# Nanobody variants against a Neisseria acetyltransferase

The target is an acetyltransferase from Neisseria: MHEVIHYPERRRFQIDINGLEAGYISYTEHNGSWDVDHTEVSPNFRNQGIARMLVDALTAYAEAHGIPLTASCDYAARFIG

The starting nanobody, numbered sequentially like the target: EVQLVESGGGVVQPGGSLRLSCAASGFTFSTWSMYWYRQAAGIERELIASIKFNRDTYYVDSVKGRFTISRDNSENTMYLQMNSLRAEDTGLYYCAALAISPDYARFFFYWGQGTLVTVSS

The two are predicted to dock like this:
Amino acid sequence: MHEVIHYPERRRFQIDINGLEAGYISYTEHNGSWDVDHTEVSPNFRNQGIARMLVDALTAYAEAHGIPLTASCDYAARFIG
Amino acid sequence: EVQLVESGGGVVQPGGSLRLSCAASGFTFSTWSMYWYRQAAGIERELIASIKFNRDTYYVDSVKGRFTISRDNSENTMYLQMNSLRAEDTGLYYCAALAISPDYARFFFYWGQGTLVTVSS
């Protein structure tokens, strides 16, 4: 089981594994919309689907709250329309 | 505790079909969203299909029209029907589930161990 936590004060969704920061996805807010601006996964945790988990957590949150999304981050733009 | 167990993988010729199953236990299956991910060697796991608790479905373009995701809430089981299989469909197929806390602050991802699909002549 992997857990993603939303830290709204830091405008990021983050995943920690075994007490270590494994990755995060961040956004900026503008006029009620979010722009996803960075996705990062620690090299030690690559190829485990972590980047996609971060995108899925962010998009699930945005959908539930009616938040329009854009992506300036190349990775996230593949999955955010 | 939450368990996801995949089955149905195997070796199949190009153009063939397989049906994958994911048996779920330890949660209320009908209220969770379920996913199929696939991982080819040396590549990041990719979502290929999902089905929400309301049965809304999503497919990546590479599988649309060939793969069908479904769920049977009375059997606590999700399925992936894979038709017209191609060599690039070879990989380890993972069942996954997403649970979201009521305040949307925490997102719990659960994974099965995967079932191998090999498409070769």

All structures and outcomes here are computed predictions, not laboratory measurements.

## CDR2 and the CDR3 strand

Q: Binder Y58, in CDR2, only grazes target R52. What is Y58D likely to do to binding?

A: Likely nothing. D58 finds no lasting partner, and the starting design remains the current lead.

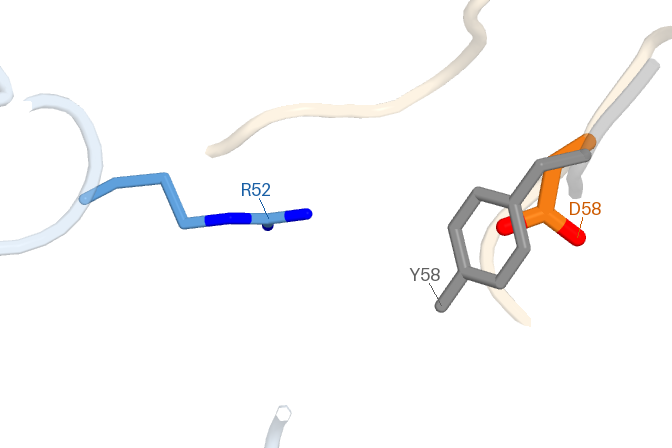
Y58D beside target R52, with the old side chain gray, the new one orange and target residues blue. Dashes in these pictures mark polar contacts in a single prediction; the text follows the consensus of the predictions, so the two can differ.

Q: Binder K52 forms a salt bridge with target E63, and Y58 grazes target R52. Binder F109 pairs its backbone with target H2 and rests on V4, M53 and D56. Is K52G+Y58D+F109V a gain, a loss or neutral?

A: A predicted gain, and the candidate becomes the current lead. G52 skims target R52, while D58 forms a salt bridge with target R78 and touches F79. V109 keeps the backbone bond and contacts target H2 and M53. Binder S33 and Y35 now reach target D56. Smaller side chains may let the surfaces settle closer, though no single replacement can take the credit.

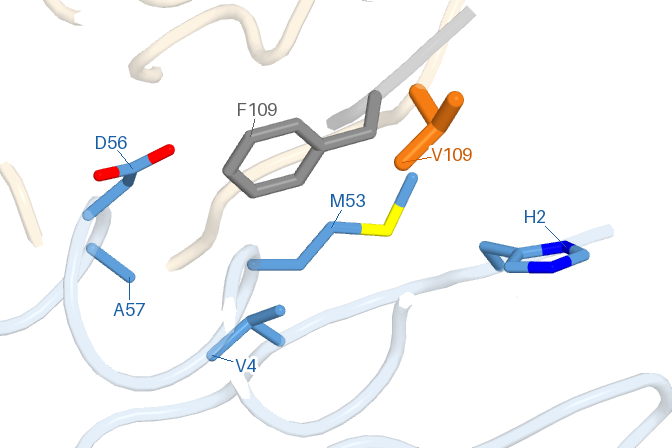
F109V with target H2, V4, M53, D56 and A57.

Q: Binder A105, in CDR3, shares a backbone hydrogen bond with target H6. Would A105R leave binding unaffected?

A: Yes, essentially, in the prediction. R105 keeps that bond and adds another to the H6 backbone, but binder R106 leaves target I5. Backbone pairing probably matters more here than the side chain, and the current lead stands.

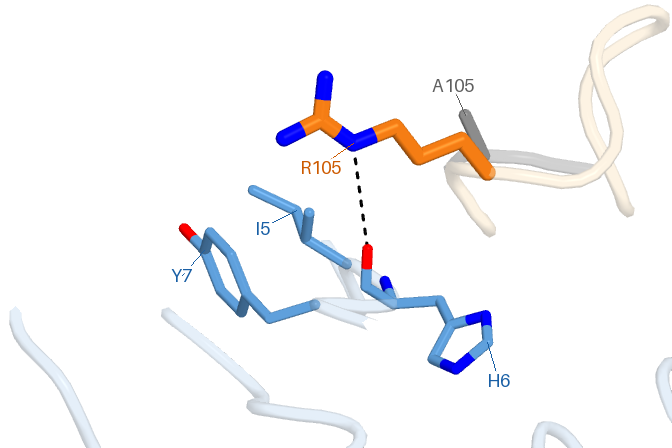
A105R with target I5, H6 and Y7.

Q: Binder N54 has no stable contact, L98 lies against target D56 and A57, and binder F108 against target E3. Is binding worse or better with N54G+L98R+F108Y?

A: Far worse, as modelled, so the candidate is dropped. No reliable binding arrangement emerges. Burying arginine against the target helix may be costly, but the three effects cannot be separated.

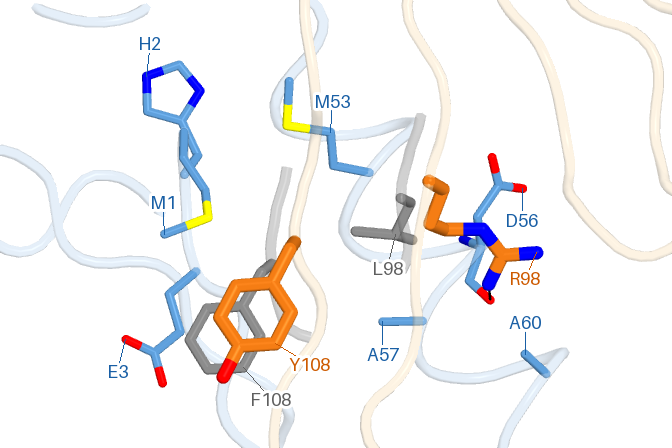
L98R and F108Y near target E3, M53, D56 and A57.

Q: Binder F107 pairs its backbone with target V4 and nestles among V4, F13 and A57. What is F107L likely to do?

A: Likely diminish binding, so F107 stays. Leucine keeps the backbone bond, but its packing is limited to target A57. It apparently fills this hydrophobic patch less well than the ring.

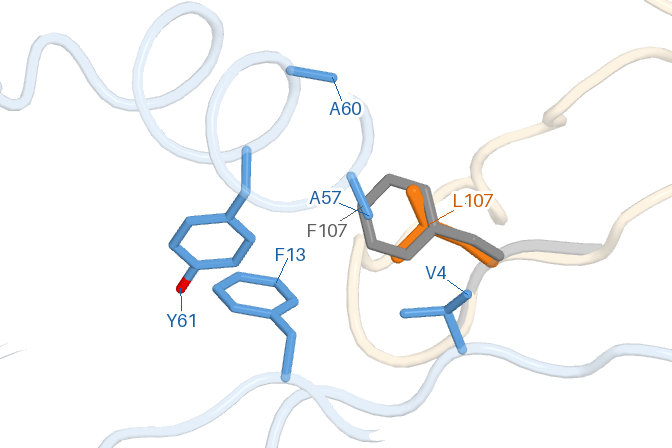
F107L with target V4, F13, A57, A60 and Y61.

Q: Binder R106 forms a salt bridge with target E3 and touches I5. Binder F108 also touches E3, while V109 bonds to the backbone of target H2 and contacts H2 and M53. Is R106H+F108Y+V109Y a gain, a loss or neutral?

A: A large predicted loss, and nothing is kept. The binder cannot be placed with confidence. Losing the charge pair or crowding position 109 could contribute, as could F108Y, which is never tested alone.

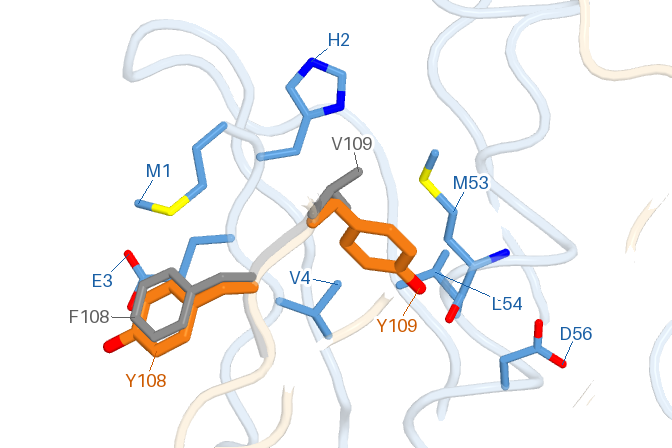
V109Y and F108Y near target H2, E3, V4 and M53.

## The loops facing the target helix

Q: Binder G52 lightly brushes target R52. Would G52E leave binding unaffected?

A: No, binding is expected to drop, and glycine stays. E52 sits near the negatively charged target D56, and binder F53 loses target A60 and E63. Repulsion and added bulk plausibly displace CDR2.

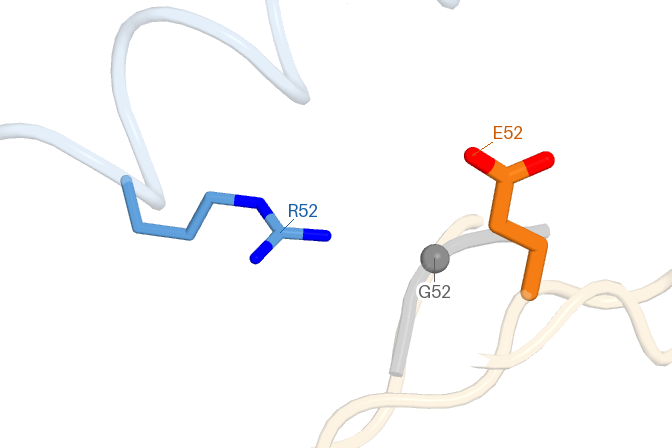
G52E beside target R52.

Q: Binder R55 has no regular partner, while V109 touches target H2 and M53 and bonds to the H2 backbone. Is binding worse or better with R55G+V109L?

A: Better, by prediction, making this the current lead. G55 also lacks a partner, L109 keeps valine's contacts, and binder L98 shifts from target D56 and A57 to M53. Leucine may fit more snugly, or glycine may relax CDR2; the contacts do not decide.

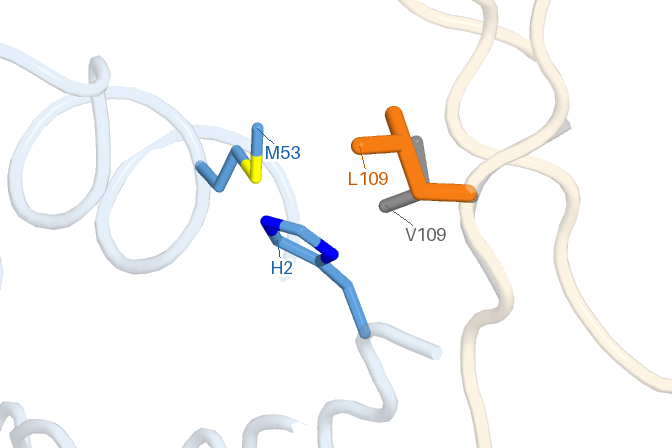
V109L with target H2 and M53.

Q: Binder G52 now skims target R52 and D56. What is G52A likely to do?

A: Likely nothing. Alanine makes the same faint contacts, suggesting there is room for a methyl group. The current lead keeps glycine.

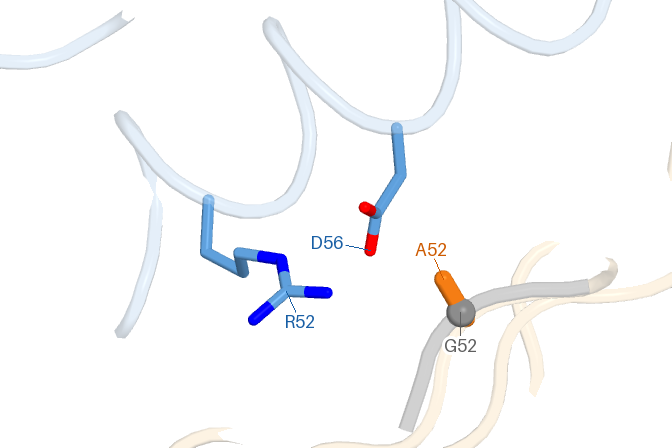
G52A with target R52 and D56.

Q: Binder Y104 rests on target Y61, A64 and H65. Binder L109 touches target H2 and M53 and pairs with the H2 backbone. Is Y104F+L109I a gain, a loss or neutral?

A: A computed loss, so neither is kept. Both side chains retain their packing partners, but I109 loses the backbone bond. Isoleucine's branching may disturb the pairing, although the similarly branched valine preserves it. The missing hydroxyl at 104 could also matter.

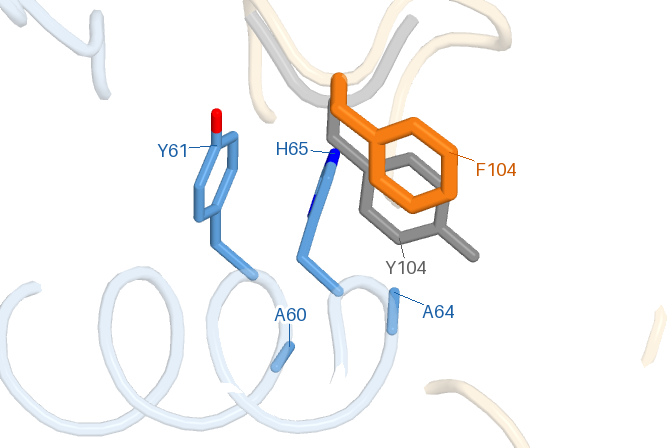
Y104F with target A60, Y61, A64 and H65.

Q: Binder I100, in CDR3, makes no sustained contact with the target. Would I100P leave binding unaffected?

A: No, predicted binding rises, and this candidate becomes the current lead. P100 also makes no lasting contact. Binder Y104 trades target H65 for A60, and binder F107 loses target F13. These shifts do not explain the gain; proline may stiffen the loop in a useful shape.

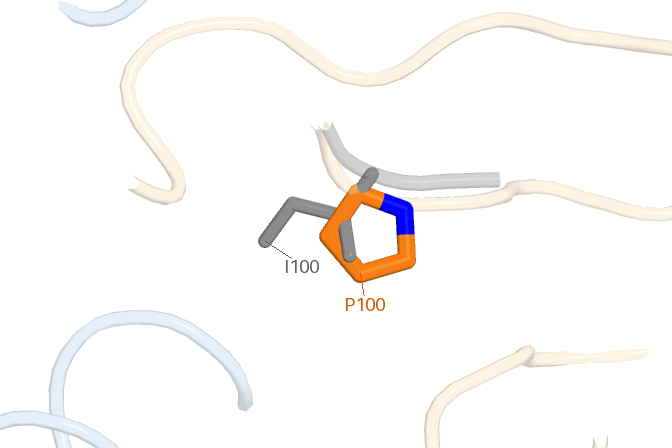
I100P, with no target residue near enough to draw.

Q: Binder F53 lies on target T59, A60 and E63, and binder A105 pairs with the backbone of target H6. Is binding worse or better with F53Y+A105T?

A: Neither; it is modelled as about unchanged, and the current lead stands. Y53 adds a hydrogen bond to the backbone of target T59, and T105 preserves the pairing. Both seem tolerated because the existing contacts survive.

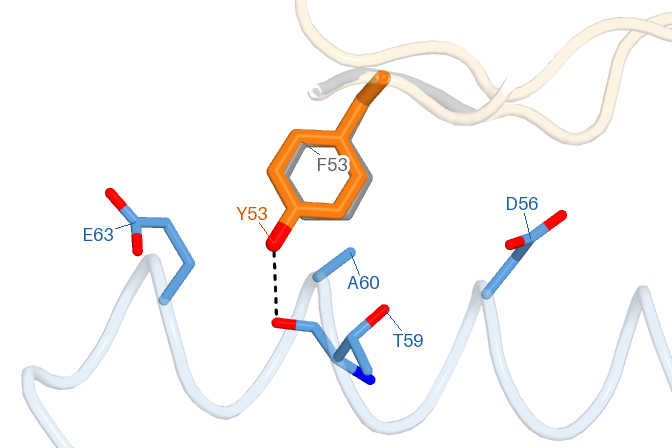
F53Y with target D56, T59, A60 and E63.

## Aromatic side chains along the helix

Q: Binder Y35, in CDR1, touches target M53 and hydrogen bonds to target D56. What is Y35I likely to do?

A: Likely diminish binding greatly, so Y35 stays. I35 still touches M53 but cannot make the hydrogen bond. Although binder S33 now bonds to target D56, backbone bonds vanish between binder L47 and target N47, and between binder L109 and target H2. Tyrosine's reach and hydroxyl probably help position the wider interface.

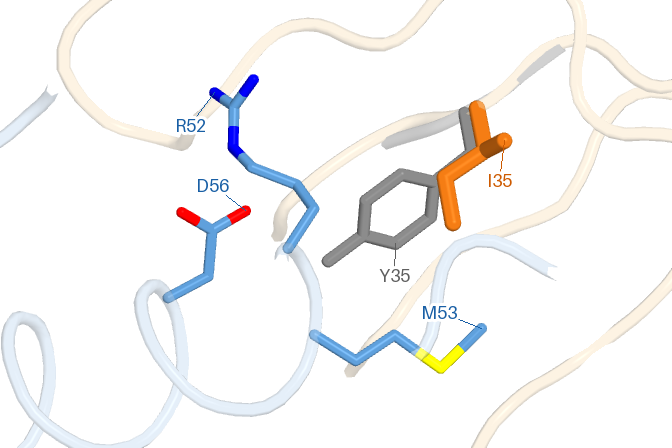
Y35I with target R52, M53 and D56.

Q: Binder F53 covers target T59, A60 and E63. Would F53Y alone leave binding unaffected?

A: Yes, the prediction is essentially unchanged, and F53 stays. Tyrosine keeps the packing and adds hydrogen bonds to target E63 and the T59 backbone. These may only repay the cost of giving up bonds to water.

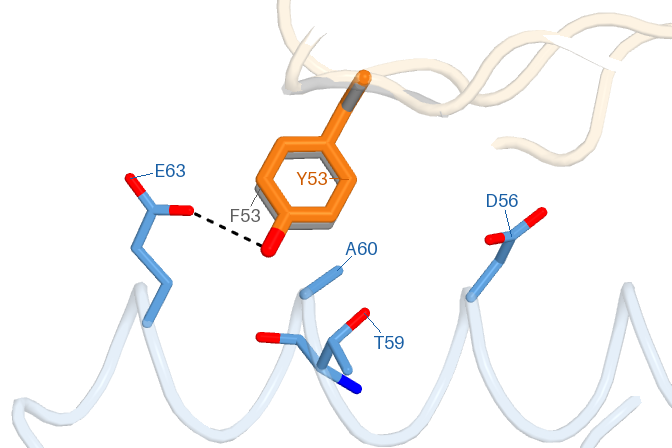
F53Y beside target D56, T59, A60 and E63.

Q: Binder G52 brushes target R52 and D56, while binder Y104 rests on target A60, Y61 and A64. Is binding worse or better with G52F+Y104R?

A: Far worse, as computed, and the candidate is set aside. F52 presses on target D56 and T59, while R104 retains only target Y61. Target R52 gains a salt bridge with binder D58 but loses hydrogen bonds to binder S50 and D56. Bulk at 52 may pry the surfaces apart, and losing the ring at 104 may add to the cost.

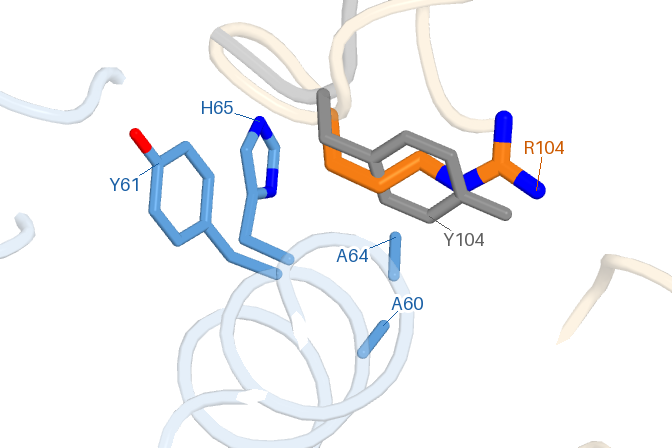
Y104R with target A60, Y61, A64 and H65.

Q: Binder Y104 contacts target A60, Y61 and A64. Is Y104W a gain, a loss or neutral?

A: Neutral in the prediction, so tyrosine stays. W104 keeps those partners and adds target H65. The site seems to accept a larger ring without rewarding it.

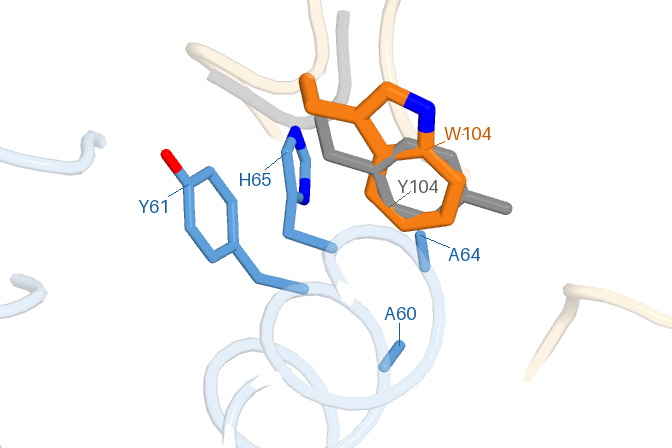
Y104W with target A60, Y61, A64 and H65.

## The whole interface

The best design carries K52G+R55G+Y58D+I100P+F109L. It is predicted to bind far better than the start, with a confidently modelled interface.

Its sequence: EVQLVESGGGVVQPGGSLRLSCAASGFTFSTWSMYWYRQAAGIERELIASIGFNGDTDYVDSVKGRFTISRDNSENTMYLQMNSLRAEDTGLYYCAALAPSPDYARFFLYWGQGTLVTVSS

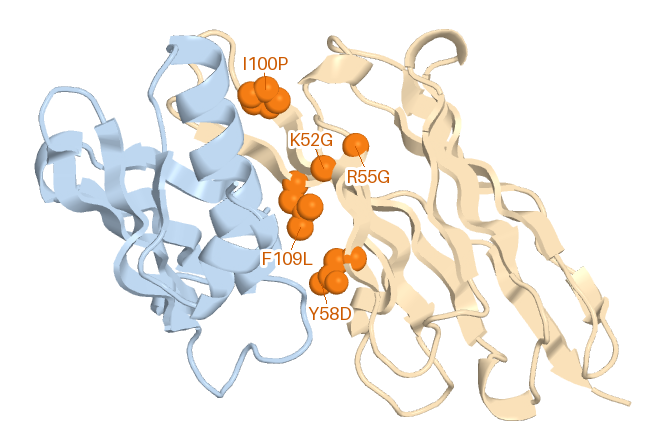
The final complex, with the target pale blue, the binder pale orange and side chains that differ from the start as orange spheres.

The predictions favor a CDR3 that pairs its backbone at 105, 107 and 109 with target H6, V4 and H2. Along this binder strand, 105 tolerates varied side chains, R106 supplies a positive charge for target E3, and 107 prefers phenylalanine to leucine. A medium aliphatic residue at 109 appears to suit target M53, though that position never changes alone.

Along the target helix, they favor binder Y35 bonding to target D56, aromatic rings at binder 53 and 104, and glycine or alanine at binder 52. Proline at binder 100 helps without any lasting target contact.

They argue against acidic or bulky residues at binder 52, trading the rings at 35 or 107 for aliphatic chains, and disrupting the backbone pairing. Extra hydrogen bonds from binder 53 or 105 bring no predicted benefit.